# Side chain by side chain: a nanobody against a Myb-like DNA-binding domain-containing protein

The target is a Myb-like DNA-binding domain-containing protein: MTKELLEQYPDICAELRGLEAEAATVYSDIVTGSRTEFPYTMRTVQICGTAPVSPETAAYMELLRQQKAEIEDFADSLTSPRKRRLVRCVMQHGRRWNVIRRLMGGDKSPDAVRMEFERIFKNF

The starting nanobody, numbered sequentially like the target: QLQLVESGGGLVQAGGSMRLSCAASRNTKFSVMGWHRQAPGKQRELVAKIGGGSIYYADSVKGRFTISRDNTKNTVYLQMNSLKVEDTAVYYCAAFDVDTDTTYWGQGTQVTVSS

Predicted complex (target, then binder):
Amino acid sequence: MTKELLEQYPDICAELRGLEAEAATVYSDIVTGSRTEFPYTMRTVQICGTAPVSPETAAYMELLRQQKAEIEDFADSLTSPRKRRLVRCVMQHGRRWNVIRRLMGGDKSPDAVRMEFERIFKNF
Amino acid sequence: QLQLVESGGGLVQAGGSMRLSCAASRNTKFSVMGWHRQAPGKQRELVAKIGGGSIYYADSVKGRFTISRDNTKNTVYLQMNSLKVEDTAVYYCAAFDVDTDTTYWGQGTQVTVSS
């Protein structure tokens, strides 16, 4: 887990949601064929049991899930209320320091809030 | 409070190998872990560290020493190969905890390399 990975959390979540939605769409097209009530057309379509995503895509989705979980576990491991709150703001907003500064409150500038976040990872 | 316990030190002949271990009293998955050493009459110096997605080695030990960690055992290791008399020192385990902004130190273990 790195500072850069944590800053990418919104993009990781968005990419994963997009891939999951694409996979669901392909599966739905395979399954649907008829309707029973309104509107009055139905039949059952036989599904040929092959996964709708490639092994490469499935592996990539699993990598994204692992990265997402590691970032979440890091945030949950913090007991300092301010550090946890700051980390969660970055998880929600990425590097949008003007937004994060307003959400954190107080007198700090966007740069001061960014530097506070970077100091969490200062060792080495 | 994080406690660190080093083990594996002792006496070894030059050209020999030795492995140091450092067990932590709680989860160090997100800590930066490292080894420092202090030779007689010298300042404590960083030898190797692991964490934050990278590994560092002091120039004097590159290619001879290897740092590794096992997060399931909360343990960090220093494999020391091709040991030299100048590697003689007390070796200290260190852990930087990002939550407390504190560096925790072990008690130290003596490594003595004889010619």

Nothing here is measured in the lab: every structure and every effect on binding is a model's prediction.

## Around the three binding loops

The K49Y variant, altered in the binder's CDR2 loop, is predicted to engage the target less strongly than its parent, the starting design. A flexible, positively charged side chain gives way to a neutral aromatic ring. The model cannot place either molecule on the target reliably, so no contacts explain the loss. Lys49 stays.

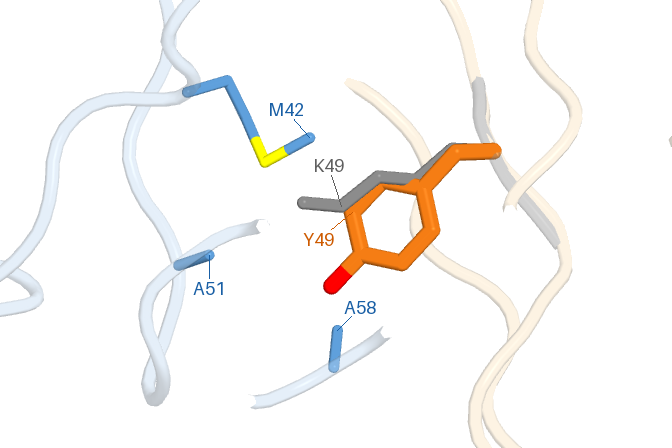
K49Y, with the old binder laid onto the new pose, showing the old side chain in gray, the new one in orange and target residues Met42, Ala51 and Ala58 in blue. The close-ups each come from a single predicted structure, whose polar contacts are dashed; some don't hold up in repeat predictions, and the text doesn't count them.

The model's guess is that D99E, in CDR3, leaves binding roughly unchanged. Glutamate keeps the negative charge and carries it one carbon farther from the backbone. The binder's placement is uncertain with either acid, and the parent keeps Asp99.

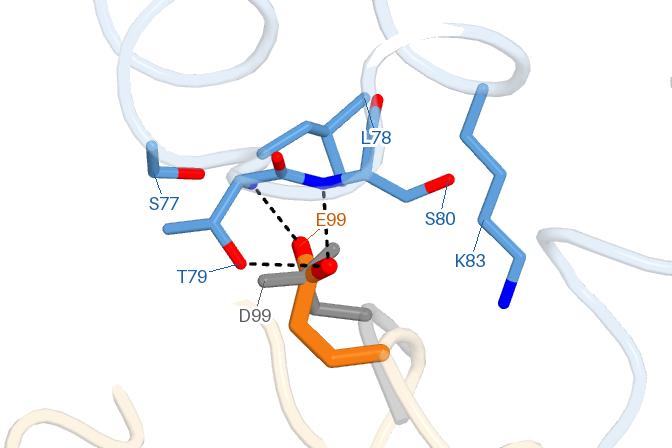
D99E with target residues Ser77, Leu78, Thr79, Ser80 and Lys83.

Given K49I, the model expects diminished binding. Again there is no trustworthy pose to read. An aromatic and a branched hydrophobic replacement have now both fallen short, which suggests that lysine's charge or flexible reach is useful here.

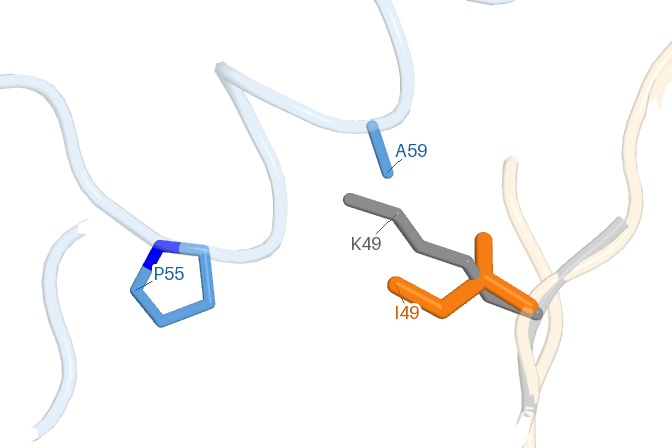
K49I, with the old binder laid onto the new pose, alongside target residues Pro55 and Ala59.

With D101W in CDR3, interaction with the target is predicted to be disfavored. The substitution removes a negative charge and adds a bulky indole. Without a dependable pose, those effects cannot be separated. Asp101 remains.

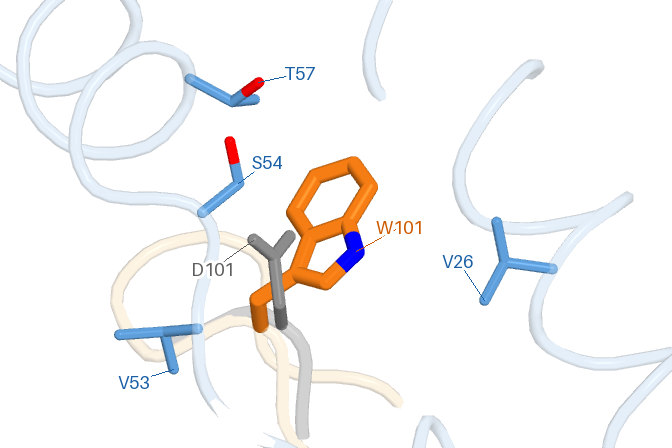
D101W, with the old binder laid onto the new pose, alongside target residues Val26, Val53, Ser54 and Thr57.

After V32F in CDR1, the binder is expected to hold the target more loosely than the parent does. Both side chains are hydrophobic, so the ring's size or shape is a plausible cause, though neither complex is modeled well enough to tell. The starting design is still the parent.

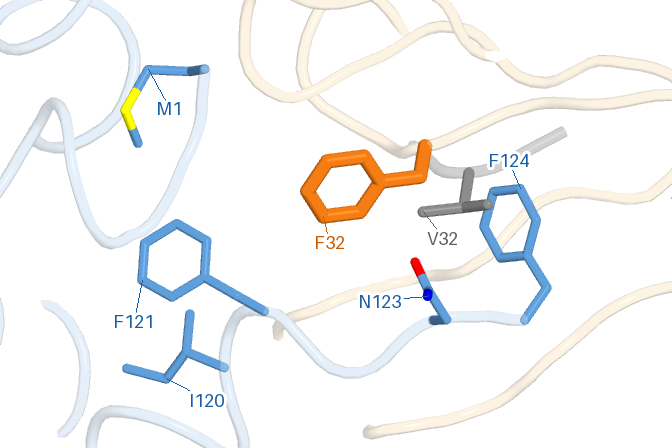
V32F with target residues Met1, Ile120, Phe121, Asn123 and Phe124.

## Binder positions 96 and 32

The F96Y variant, altered in CDR3, is predicted to engage the target far more strongly than the parent. With Phe96 the binder has no well-defined position, but with Tyr96 it settles against the target's C-terminal tail. The tyrosine lies against target Lys122, Asn123 and Phe124 and hydrogen bonds to the backbone of Arg119 and Lys122.

The only chemical difference is a hydroxyl group. Where a helix ends, as the target's does here, some backbone groups lack their usual hydrogen-bond partners. Tyrosine can supply one while keeping an aromatic face for packing, which may be what fixes the pose. F96Y is carried forward in the new parent.

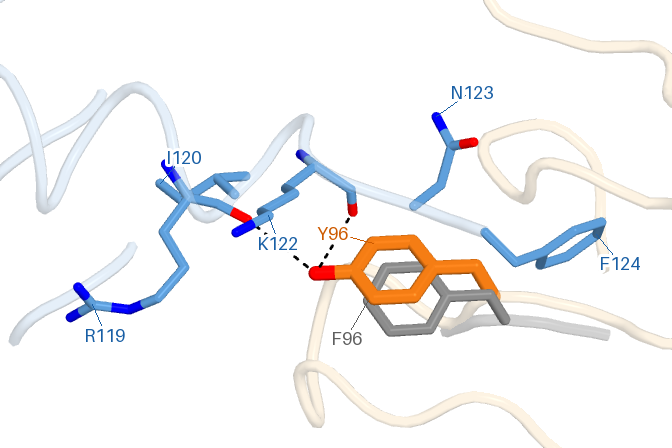
F96Y with target residues Arg119, Ile120, Lys122, Asn123 and Phe124.

The prediction for V32L is that it weakens binding greatly. In the parent, Val32 rests against target Asn123 and Phe124, whereas with leucine the model loses its confidence in the complex. Leucine is just one carbon larger, but it branches farther from the backbone. Together with the phenylalanine result, this suggests a space suited to a compact side chain. Val32 stays.

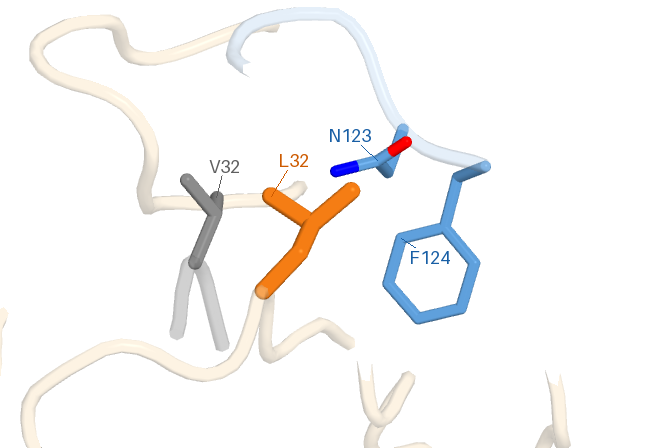
V32L with target residues Asn123 and Phe124.

## The helix around Asp73 and the target's N-terminus

Given F30L in CDR1, the model expects sharply diminished binding. The binder's Phe30 lies across Glu70, Asp73, Phe74 and Ser77, along one face of a target helix, and also reaches target Met1. The leucine variant has no reliable placement. Leucine keeps the hydrophobic character but probably cannot cover this surface as a broad, flat ring does, and it is set aside.

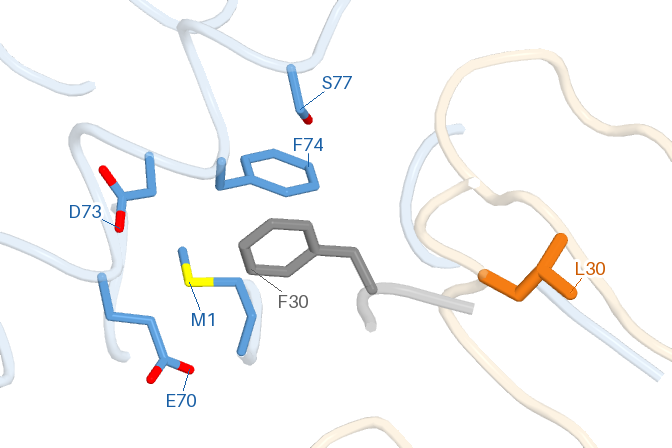
F30L, with the variant laid onto the parent's pose, alongside target residues Met1, Glu70, Asp73, Phe74 and Ser77.

With K29R, next door in CDR1, the computed interaction with the target is favored. Lys29 only grazes target Asp73, while Arg29 lies against it and forms a salt bridge. Both residues are positive, so the gain probably comes from geometry: arginine reaches slightly farther, and its flat guanidinium group pairs well with a carboxylate. The parent now carries K29R and F96Y.

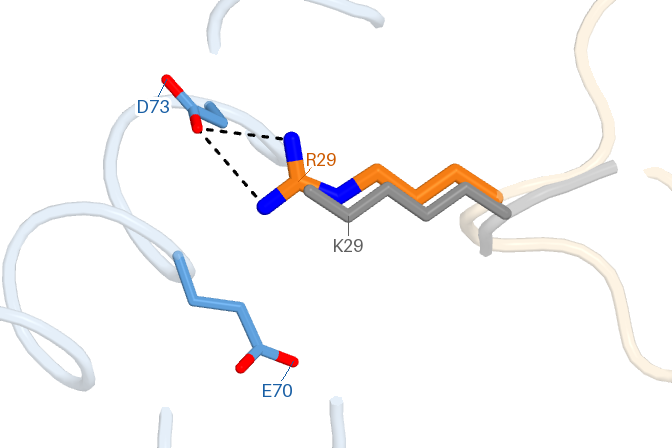
K29R with target residues Glu70 and Asp73.

After G53N in CDR2, the binder is predicted to hold on far more loosely than the parent. Gly53 makes only glancing contact with target Met1 and Thr2, yet asparagine leaves the whole pose in doubt. Such light contact does not explain so large a loss. There may be no room for a side chain, or the loop may rely on glycine's backbone freedom. Gly53 is retained.

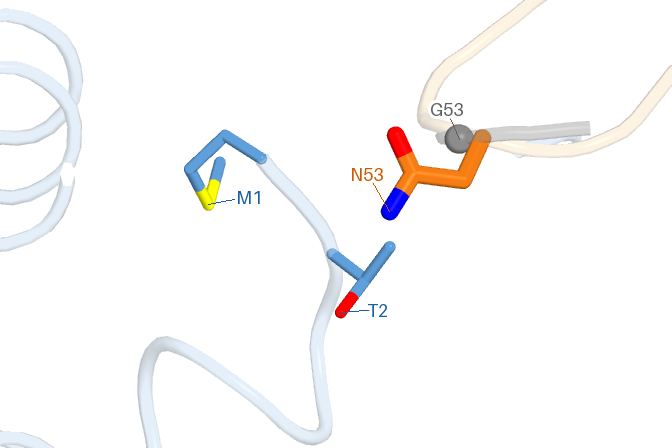
G53N with target residues Met1 and Thr2.

## CDR1 beside the target's tail

The V32E variant is modeled as engaging the target far less strongly than the parent. Valine's packing against target Asn123 and Phe124 gives way to an uncertain complex. Glutamate is both longer and charged, and burying a carboxylate beside an aromatic ring would mean shedding water with little in return. The parent is unchanged.

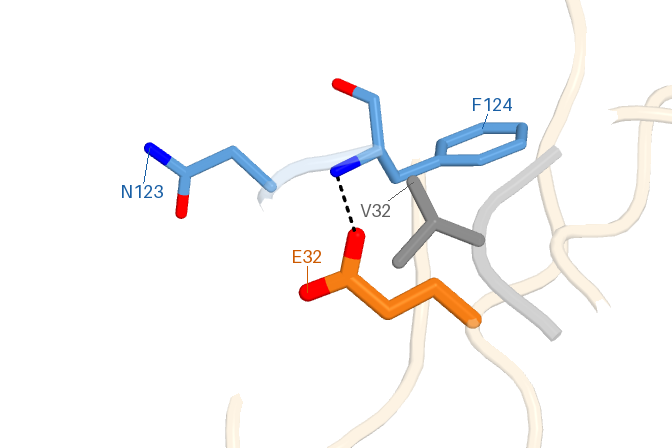
V32E with target residues Asn123 and Phe124.

The model's estimate is that V32D weakens binding severely. Once more, no credible pose replaces valine's contacts with the tail. Aspartate is close to valine in size, so bulk alone is unlikely to explain every loss at this position. Taken together, the phenylalanine, leucine, glutamate and aspartate variants suggest a need for something both small and nonpolar. Val32 stays.

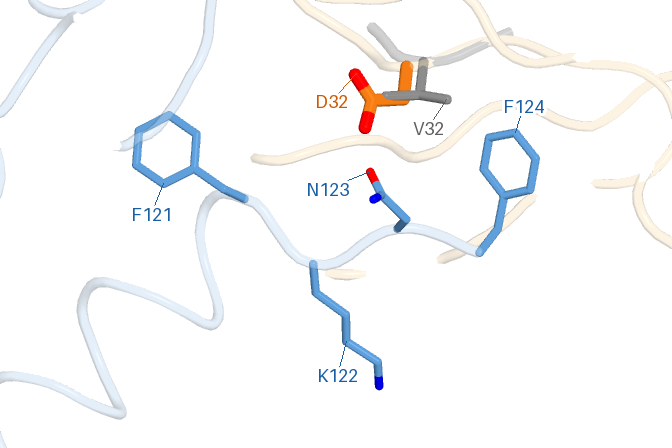
V32D with target residues Phe121, Lys122, Asn123 and Phe124.

## Around the target's Phe74

Given V98P in CDR3, the model expects improved binding. Val98 touches target Phe74 and Ile120, and its backbone hydrogen bonds to target Lys83. Pro98 keeps the Phe74 contact and the hydrogen bond but lets go of Ile120. The binder's Tyr96 takes over that residue, packing against it and bonding to its backbone.

Since position 98 gains no new partner, the benefit may be indirect. Proline's ring restricts the backbone and could hold CDR3 in a shape that seats Tyr96 better. V98P joins K29R and F96Y in the parent.

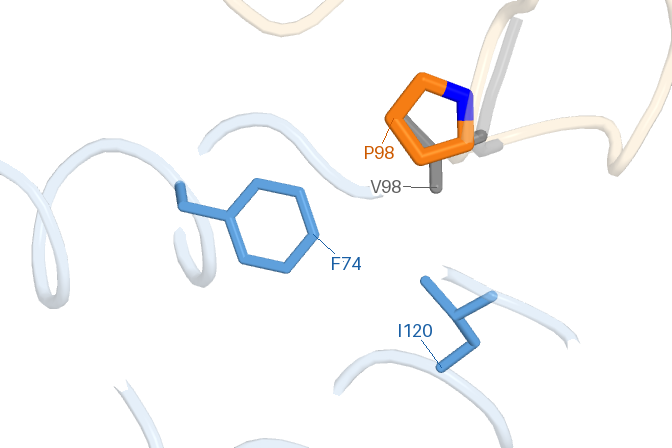
V98P with target residues Phe74 and Ile120.

With F30I, interaction with the target is predicted to be heavily disfavored. In this parent, Phe30 covers target Met1, Asp73, Phe74 and Ser77, while the isoleucine variant cannot be positioned with confidence. Two differently branched aliphatic residues have now fared alike, strengthening the inference that this patch needs the breadth of an aromatic ring. Phe30 remains.

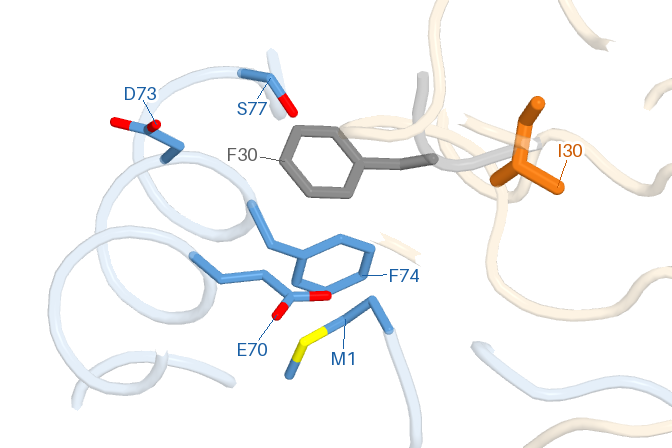
F30I with target residues Met1, Glu70, Asp73, Phe74 and Ser77.

## CDR3 between the tail and the Thr79 loop

After Y96F, which restores the starting residue, the binder is expected to hold the target about as tightly as the parent does. Tyrosine's hydrogen bonds to the backbone of target Arg119, Ile120 and Lys122 disappear. The ring still sits against Ile120, Lys122, Asn123 and Phe124, however, and now meets Phe121 too. The binder's Asp101 also picks up contact with target Arg119.

The hydroxyl that matters so much in the starting design is therefore dispensable here. Arg29 and Pro98 may steady the complex enough for ring packing to suffice, though no variant separates their roles in this. With no clear gain, the parent keeps Tyr96.

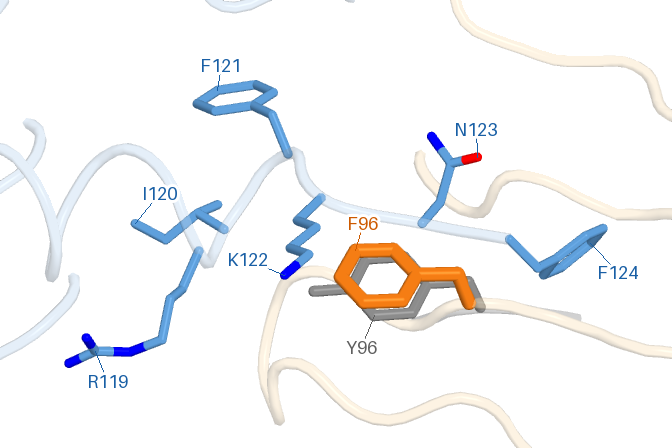
Y96F with target residues Arg119 through Phe124.

The D99T variant is predicted to engage the target less strongly than the parent. Asp99 nestles against Leu78 and Thr79 in a target loop, hydrogen bonding to both the side chain and backbone of Thr79, while its own backbone bonds to target Lys83. Thr99 instead leans on target Phe74 and Ser77, bonds to Thr79 only through its own backbone, and loses the Lys83 link.

The effects spread across the binder. Arg29 no longer packs against target Asp73, Phe30 loses target Ser77, and Tyr96 loses its bond to the backbone of target Arg119. The carboxylate seems to help align the wider interface, which would fit the earlier tolerance of glutamate. Asp99 is kept.

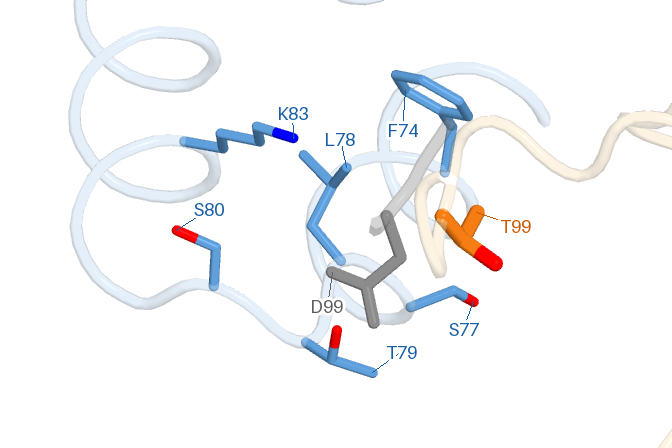
D99T with target residues Phe74, Ser77, Leu78, Thr79, Ser80 and Lys83.

The model suggests that A94L, at the base of CDR3, weakens binding drastically. Ala94 sits directly against target Phe124, and with leucine there is no convincing arrangement of the two proteins. The likeliest reading is that the larger side chain takes up space the target's ring needs. Ala94 stays.

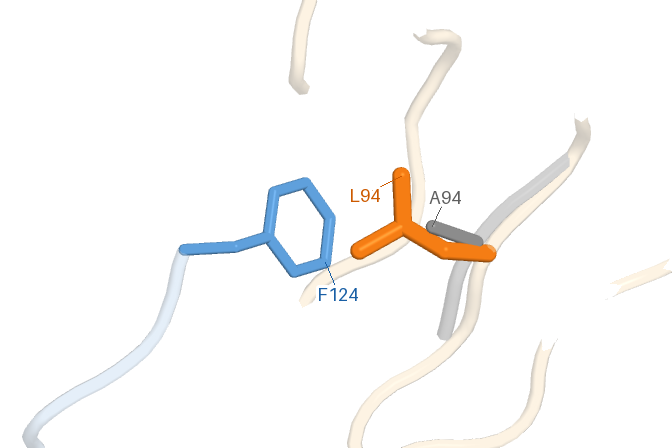
A94L, with the variant laid onto the parent's pose, alongside target residue Phe124.

## What this target wants from a binder

The best design of the series carries K29R, F96Y and V98P. It has a confidently modeled interface and is predicted to bind far better than the start.

Its sequence is: QLQLVESGGGLVQAGGSMRLSCAASRNTRFSVMGWHRQAPGKQRELVAKIGGGSIYYADSVKGRFTISRDNTKNTVYLQMNSLKVEDTAVYYCAAYDPDTDTTYWGQGTQVTVSS

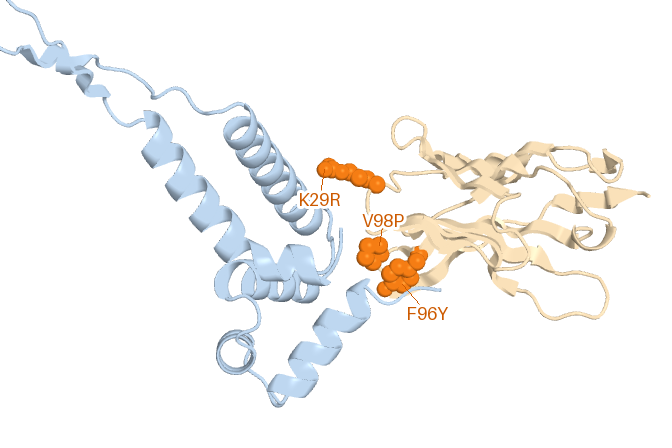
The whole final complex, with the target in pale blue, the binder in pale orange and the side chains introduced by K29R, F96Y and V98P as orange spheres.

The predictions favor a binder that cradles the target's C-terminal tail. Target Phe124 is surrounded by the binder's Lys49, Ala94, Tyr96 and Thr103, together with framework residues His36 and Leu46. Lys49 also hydrogen bonds to target Asn123 and the Phe124 backbone, which may explain its advantage over tyrosine and isoleucine. Small nonpolar side chains are preferred at binder positions 32 and 94. Position 96 does well with an aromatic ring, and tyrosine is the safer choice because it works in both backgrounds examined.

Along the target helix bearing Asp73 and Phe74, the model prefers arginine at binder position 29 for the salt bridge, phenylalanine at 30 for broad packing, and proline at 98, probably for loop shape. Near target Thr79 and Lys83 it favors acidic binder residues: Asp99 hydrogen bonds to the loop, and Asp101 forms a salt bridge with Lys83 that tryptophan could not make.

The predictions argue against extra bulk at binder positions 32 and 94, negative charge at 32, and leucine or isoleucine at 30. They also discourage giving up the charges at 49, 99 and 101, or trading Gly53 for asparagine, however little that glycine appears to touch.